# Side-chain swaps in a minibinder against ribosomal protein bL21c

The target is large ribosomal subunit protein bL21c from Cyanophora paradoxa: MTTYAIIDIAGKQLWVEPKRYYSVNKINVEIGKKIALQRILLLSKIGEKIKIGQPFLNGISINAIILRHFLAPKVIVYKMQPKKKTRRKRGHRQHLTSFLINDF

The starting design is a 75-residue minibinder: DPPISEEDFERLMSMAIHGVILWDKSPGRFSPELRESLIRKARRVVRQAKYMSPSLMKKYAADLEKVKEFLKRMQ

A model of the two together, with the target as the first chain:
């Protein structure tokens, strides 16, 4: 019912729930492979007291499965280049990885 | 912001109050992105409280006050 966690993954922290998928900056792990998320800042499970990591919870991991790697929608990035006479307009697409959080 | 169900409110309330507890214990652990996410959840739960039944609001009165106090500190 109210099971969730805060995890640290790919240089970011995010709220996660069981059986949901999320996207972060690319993780160099093959599609279909399982990863164990051990950097857990906070864990809330139904019927249990919350657990707060110091800095992370010990002896607990959340499993996830890599779903796909893809490019984010294009954004425009202006670059100001020293010693250049013009500002350049560049398209940029961030490399992302989606993953499925297993039940926890 | 349209009203959410009371079940969804309880989930949002739990996330907000536990996030505030983590913030109070260890504010330096929050990235700017996580801090903004907590602030958004806290603001939303306060807005949503007006749609909830009196019995539900009685159940969460203390937690809601803590979330409101957190928001005052973050201004």
């Amino acid at each position: 019912m109210t099971t969730y966690a805060i995890i640290d993954i790919a240089g970011k922290q995010l709220w996660v729930e069981p059986k949901r998928y999320y996207s972060v900056n690319k993780i160099n792990v093959e599609i279909g492979k399982k990863i164990a998320l051990q950097r857990i800042l906070l864990l809330s499970k139904i019927g249990e007291k919350i657990k707060i990591g110091q800095p992370f919870l010990n002896g607990i991991s959340i499993n996830a499965i890599i779903l796909r790697h893809f490019l984010a929608p294009k954004v425009i990035v202006y670059k100001m280049q020293p010693k250049k006479k013009t500002r350049r307009k560049r398209g940029h697409r961030q490399h992302l990885t989606s993953f499925l959080i297993n039940d926890f | 912001d349209p009203p959410i169900s009371e079940e969804d409110f309880e989930r949002l309330m739990s996330m907000a109050i536990h996030g505030v507890i983590l913030w109070d214990k260890s504010p330096g652990r929050f990235s700017p992105e996580l801090r903004e996410s907590l602030i958004r959840k806290a603001r939303r739960v306060v807005r949503q409280a007006k749609y909830m039944s009196p019995s539900l609001m009685k159940k969460y009165a203390a937690d809601l006050e803590k979330v409101k106090e957190f928001l005052k500190r973050m201004q």

The site is formed by strands of the target and their neighbouring loops. Binder helix 1 lies across target Y4 and W15 and extends to a hydrophobic patch of target L42, I50 and I52. The binder loop that follows passes target P55 and Q13, and helix 2 returns over target I6 and W15.

All structures and binding outcomes here are computed predictions, not measurements. Each variant is made from the best design so far, called the parent, and every swap is in the binder.

## Helix 1 at target Y4 and W15

The first variant combines M15->D and S37->F. Binder M15 rests against target Y4 and W15, with a backbone hydrogen bond to Y4, while binder S37 hydrogen-bonds to W15. The variant is predicted to bind less tightly than the starting design, which remains the parent. It cannot be placed reliably on the target. A charge against aromatic rings and the loss of a hydroxyl are both plausible costs, but their effects cannot be separated.

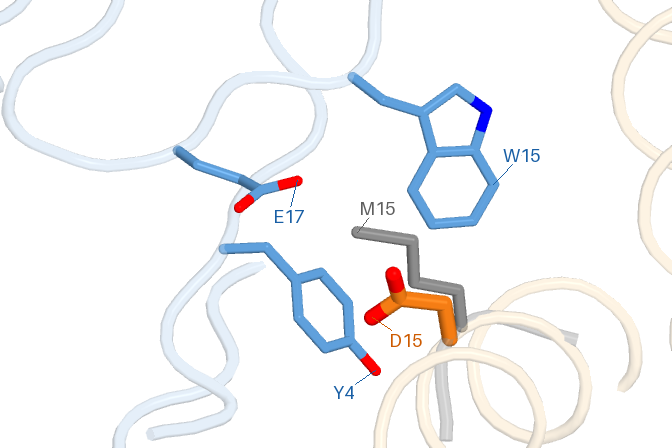
M15->D near target Y4, W15 and E17, with the variant overlaid on the parent's pose (old side chain gray, new one orange, target residues blue). Only one of the repeated predictions is pictured each time, with dashes for its possible hydrogen bonds; only those that persist from model to model count as bonds in the text.

The next variant pairs M15->A with H18->L, replacing the same methionine and a histidine that hydrogen-bonds to target Y4 and touches target I50. With these swaps introduced, the prediction is much looser binding. No dependable pose emerges. Alanine offers little surface to the rings and leucine has no hydrogen-bonding side chain, so either change may weaken the hold around Y4.

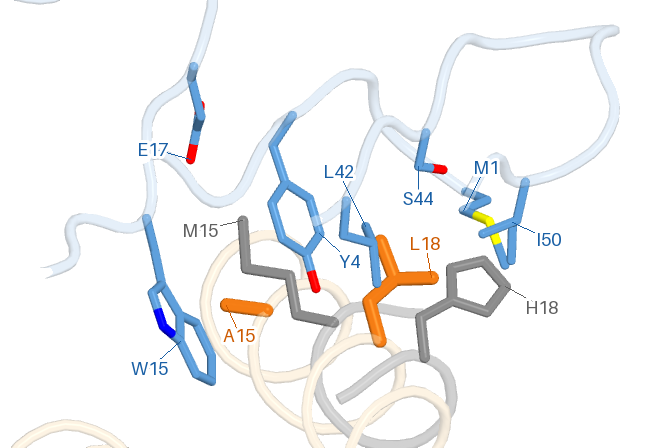
H18->L and M15->A among target Y4, W15, L42 and I50.

R11->K and S14->F alter the earlier turns of the helix. Binder R11 touches target T2 and E17, and binder S14 sits against target Y4, hydrogen-bonding through both backbone and side chain. In short, binding is predicted to be worse. The modelled arrangement is uncertain. Phenylalanine may crowd Y4 while removing a hydroxyl, although the shorter lysine could also contribute.

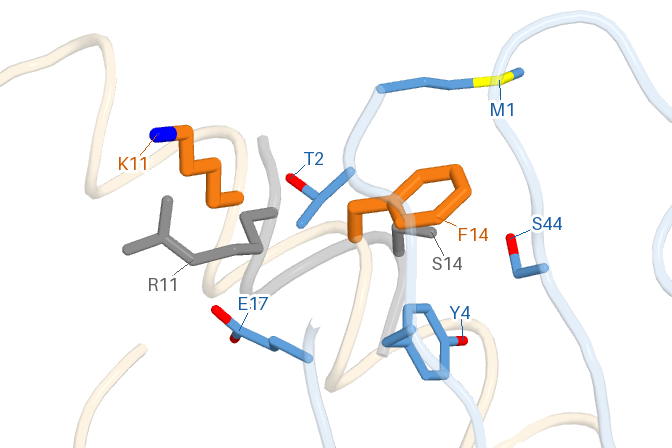
S14->F and R11->K beside target T2, Y4 and E17.

## The hydrophobic patch and its surroundings

R29->E reverses a charge in the binder loop, where arginine lies against target L41 and P55 and hydrogen-bonds to the backbone of target G53 and P55. Predicted binding improves, and this variant becomes the parent. E29 keeps only the contact with P55, while binder I21 takes over from binder K25 against target I52. Losing hydrogen bonds does not explain a gain, but the shorter side chain may let helix 1 settle more favourably on the patch.

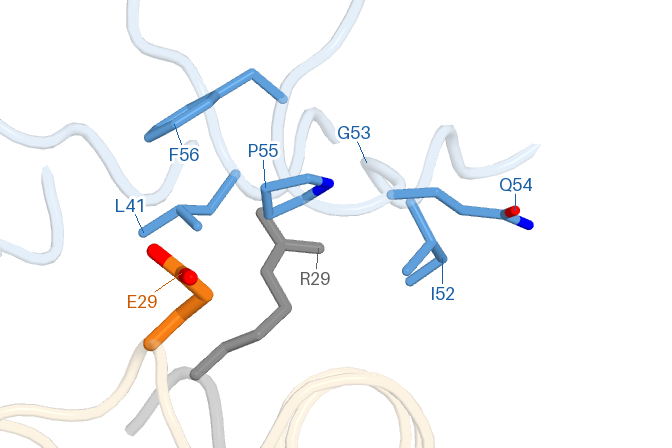
R29->E near target L41, I52, G53 and P55.

L22->M replaces a leucine that touches target L42 and I52 in this parent. Given this swap, the variant is expected to fall short of the parent in binding. Methionine retains those neighbours and also reaches target L41. The extra reach apparently does not pay, perhaps because a flexible chain costs more to immobilise than compact, branched leucine.

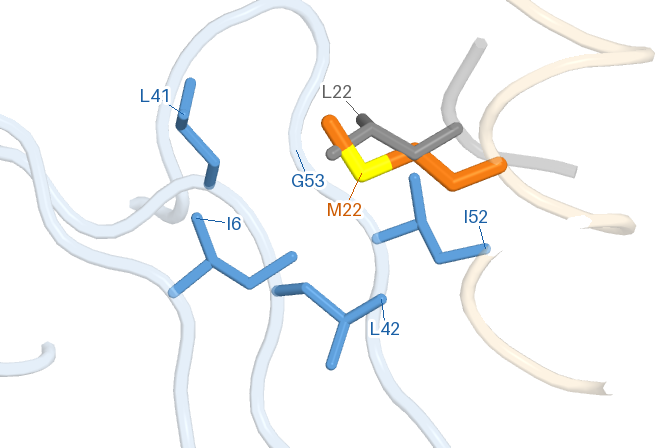
L22->M among target I6, L41, L42 and I52.

M15->Y and E29->D together enlarge the residue on target Y4 and W15 and shorten the one on target P55. The computed effect on binding is strongly negative. The variant has no well-defined position on the target. Tyrosine may be too bulky and rigid beside the rings, but the aspartate cannot be excluded as a cause.

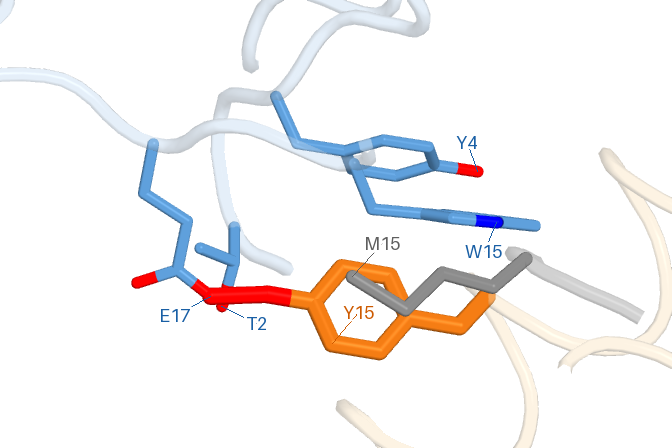
M15->Y beside target Y4, W15 and E17.

H18->N exchanges the histidine that hydrogen-bonds to target Y4 and leans on target I50. The modelled complex is tighter than the parent's, and the swap is carried forward with E29. Asparagine makes the same contacts, so these alone do not explain the gain. A smaller polar group may supply the hydrogen bond with less crowding, whereas the leucine tried earlier cannot supply it at all.

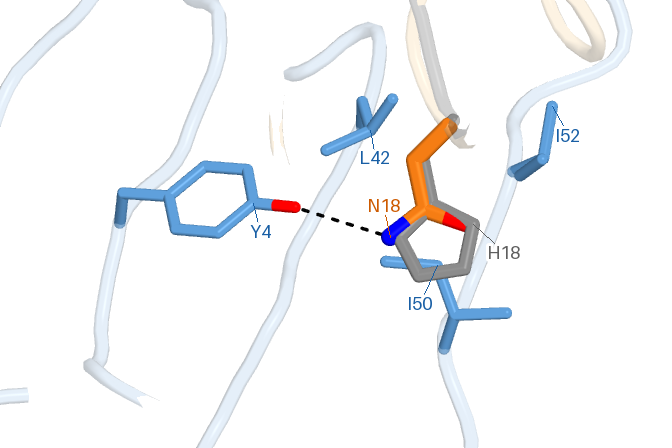
H18->N near target Y4, L42, I50 and I52.

L22->Y puts an aromatic ring in place of the leucine on target L42 and I52. If we introduce it, we see much looser predicted binding. Like methionine, tyrosine keeps those contacts and adds target L41. The larger penalty suggests a space suited to leucine, in which a rigid ring is harder to accommodate than a flexible chain.

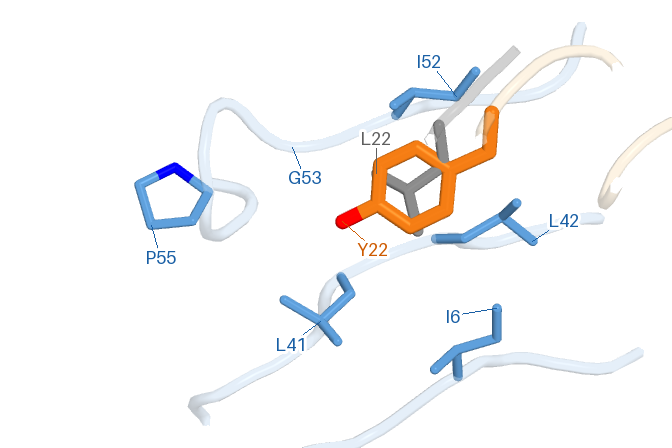
L22->Y among target I6, L41, L42 and I52.

S14->D replaces the serine that nestles against target Y4 and hydrogen-bonds to it. Briefly, the prediction is worse binding. Aspartate preserves the same kinds of contact with Y4, leaving the cause unclear. One possibility is the cost of stripping water from a carboxylate where a neutral hydroxyl suffices.

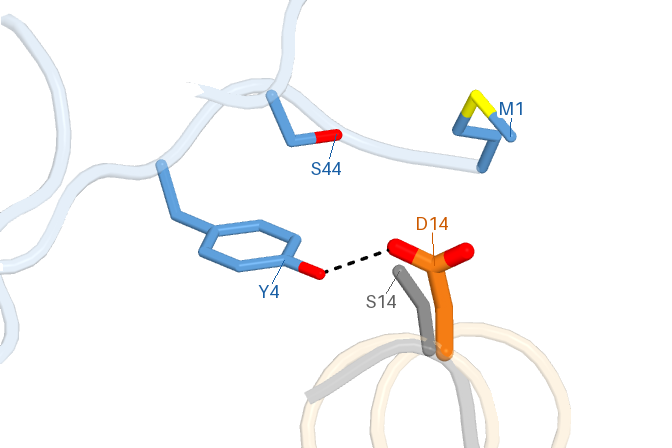
S14->D beside target M1, Y4 and S44.

## The loop and helix 2 near target Q13

E33->I changes a helix 2 residue with no persistent target contact. Predicted binding deteriorates sharply relative to the parent. Isoleucine makes no lasting contact either, and binder L22 loses its contact with target I52. The effect seems indirect: a β-branched hydrophobic residue in place of glutamate may disturb the start of helix 2 and shift how the binder sits.

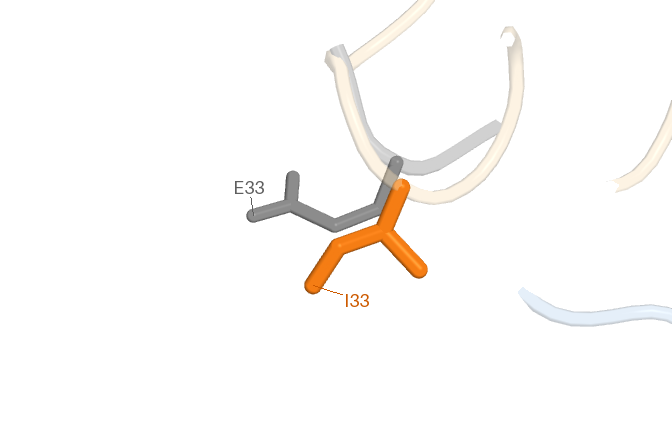
E33->I, with no target residue close enough to be drawn.

S31->Q and R35->L are made together. Binder S31 hydrogen-bonds to target Q13 through backbone and side chain, whereas binder R35 has no stable partner on the target. The variant is expected to surpass the parent in binding by a wide margin, and both swaps are carried forward. Q31 lies against Q13, keeps the backbone hydrogen bond, and bonds to the backbone of target G11 and Q13. Binder E29 also gains a backbone hydrogen bond to Q13, while L35 remains outside the interface. The longer amide plausibly secures the loop, but neither swap is tested alone, and L35 could help through the binder's own fold.

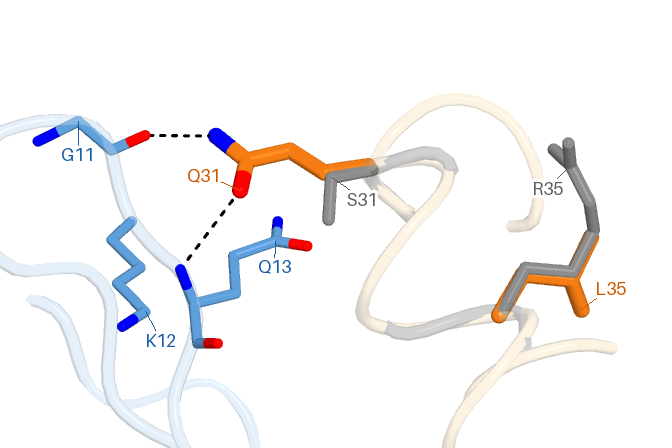
S31->Q and R35->L, with target G11, K12 and Q13.

E33->I is tried again in this new parent, where the glutamate still has no regular contact with the target. Its effect on predicted binding is strongly negative. Isoleucine only grazes target Q13, which does little to explain the loss. A similar result in two parents suggests that E33 matters through its charge or its support of the helix.

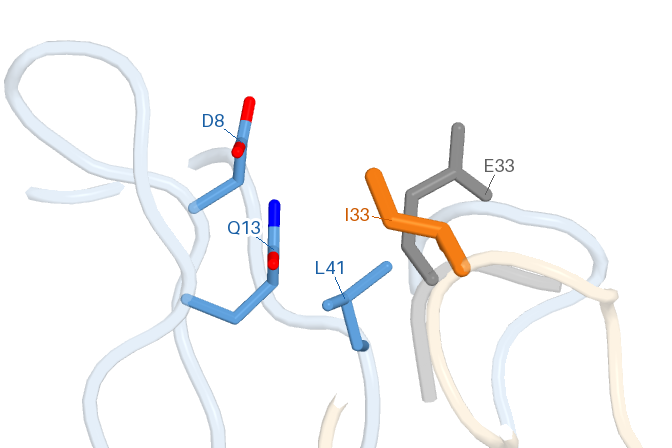
E33->I near target D8, Q13 and L41, with the parent overlaid on the variant's pose.

I39->L exchanges isomers at another helix 2 position without a lasting target contact. The variant is predicted to bind about as tightly as the parent, which is retained. L39 likewise stays out of the interface, although binder M15 gains a contact with target E17. Such a conservative change probably leaves the fold much as it is.

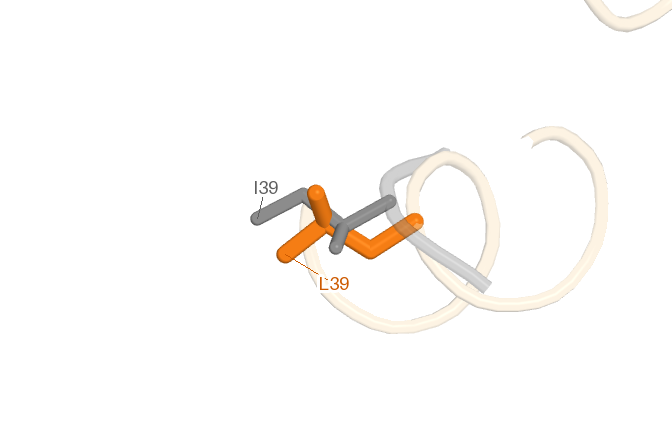
I39->L, with no target residue near enough to be shown.

## Both helices on the target strands

L34->A shortens a helix 2 leucine that contacts target I6, Q13 and W15. With alanine introduced, much looser binding is expected. The binder can no longer be positioned with confidence. Leucine probably fills the space among these side chains and shields their nonpolar surfaces, which a methyl group cannot do.

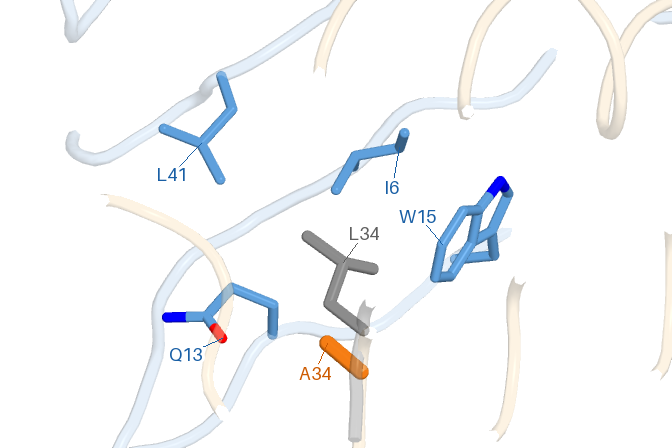
L34->A among target I6, Q13, W15 and L41.

S14->V places a nonpolar residue at the serine hydrogen-bonded to target Y4. In short, predicted binding is far worse. Valine only brushes Y4, and its hydrogen bonds are gone. Binder L38 now meets target W15 while binder L22 leaves target I52, suggesting that the binder tilts. Together with the aspartate and phenylalanine variants, this points to a need for a small, neutral, polar side chain.

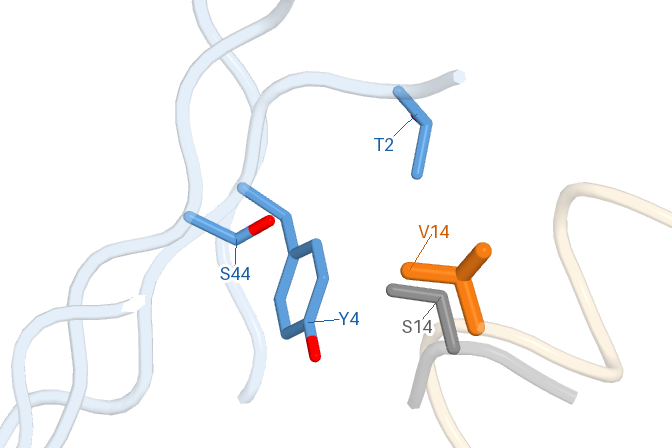
S14->V beside target T2, Y4 and S44.

L12->Q is combined with L22->Y. Binder L12 has no consistent target contact, and binder L22 rests on target L42 and I52. Computed binding deteriorates greatly against the parent. Q12 stays outside the interface, while Y22 spreads over target I6, L41, L42 and I52, and binder I21 loses its contact with I52. Tyrosine alone carries a large penalty in an earlier parent, so it is the likelier cause, perhaps by propping helix 1 away from the patch.

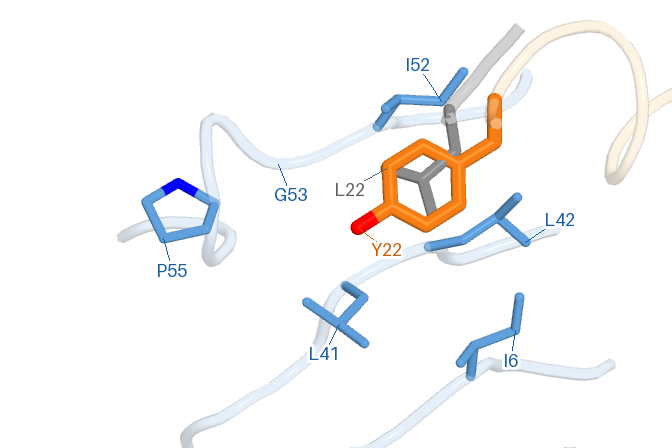
L22->Y with target I6, L41, L42, I52 and P55.

## The interface as a whole

The best design carries H18->N, R29->E, S31->Q and R35->L, and is predicted to bind far better than the starting design. Its sequence is: DPPISEEDFERLMSMAINGVILWDKSPGEFQPELLESLIRKARRVVRQAKYMSPSLMKKYAADLEKVKEFLKRMQ

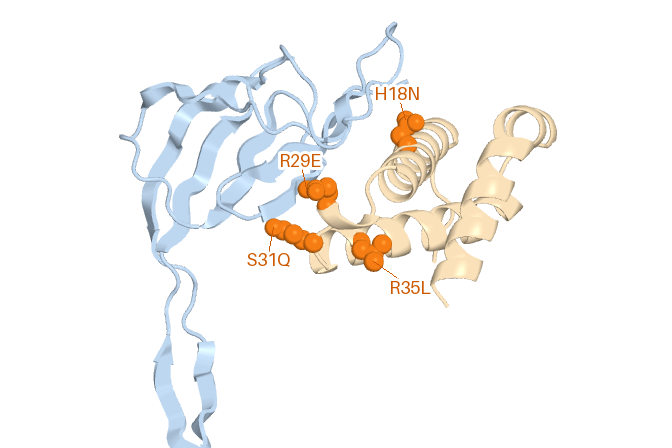
The whole final complex, with the target pale blue, the binder pale orange and the side chains that differ from the start as orange spheres.

This interface is modelled with confidence. Around target Y4, the predictions favour small, neutral hydrogen-bonding side chains, with serine at binder position 14 and asparagine at 18. Binder M15 spans target Y4 and W15, and every variant replacing it fares worse, although each also carries a second swap. On the hydrophobic surfaces they favour medium-sized aliphatic residues: binder I21 on target I52, binder L22 on target L42 and I52, and binder L34 among target I6, Q13 and W15.

In the binder loop, the predictions favour glutamate over arginine at 29, and a glutamine at 31 that reaches the target backbone, tested only together with L35. Binder R11 forms a salt bridge with target E17, and binder S37 and K41 engage target W15, but no variant isolates their contributions.

The predictions argue against acidic, branched or bulky residues at binder position 14, longer or aromatic ones at 22, truncation at 34, and isoleucine at 33 despite that position's lack of lasting contacts. Touching more target residues does not by itself improve predicted binding, and a side chain's fit in size and polarity appears to matter more.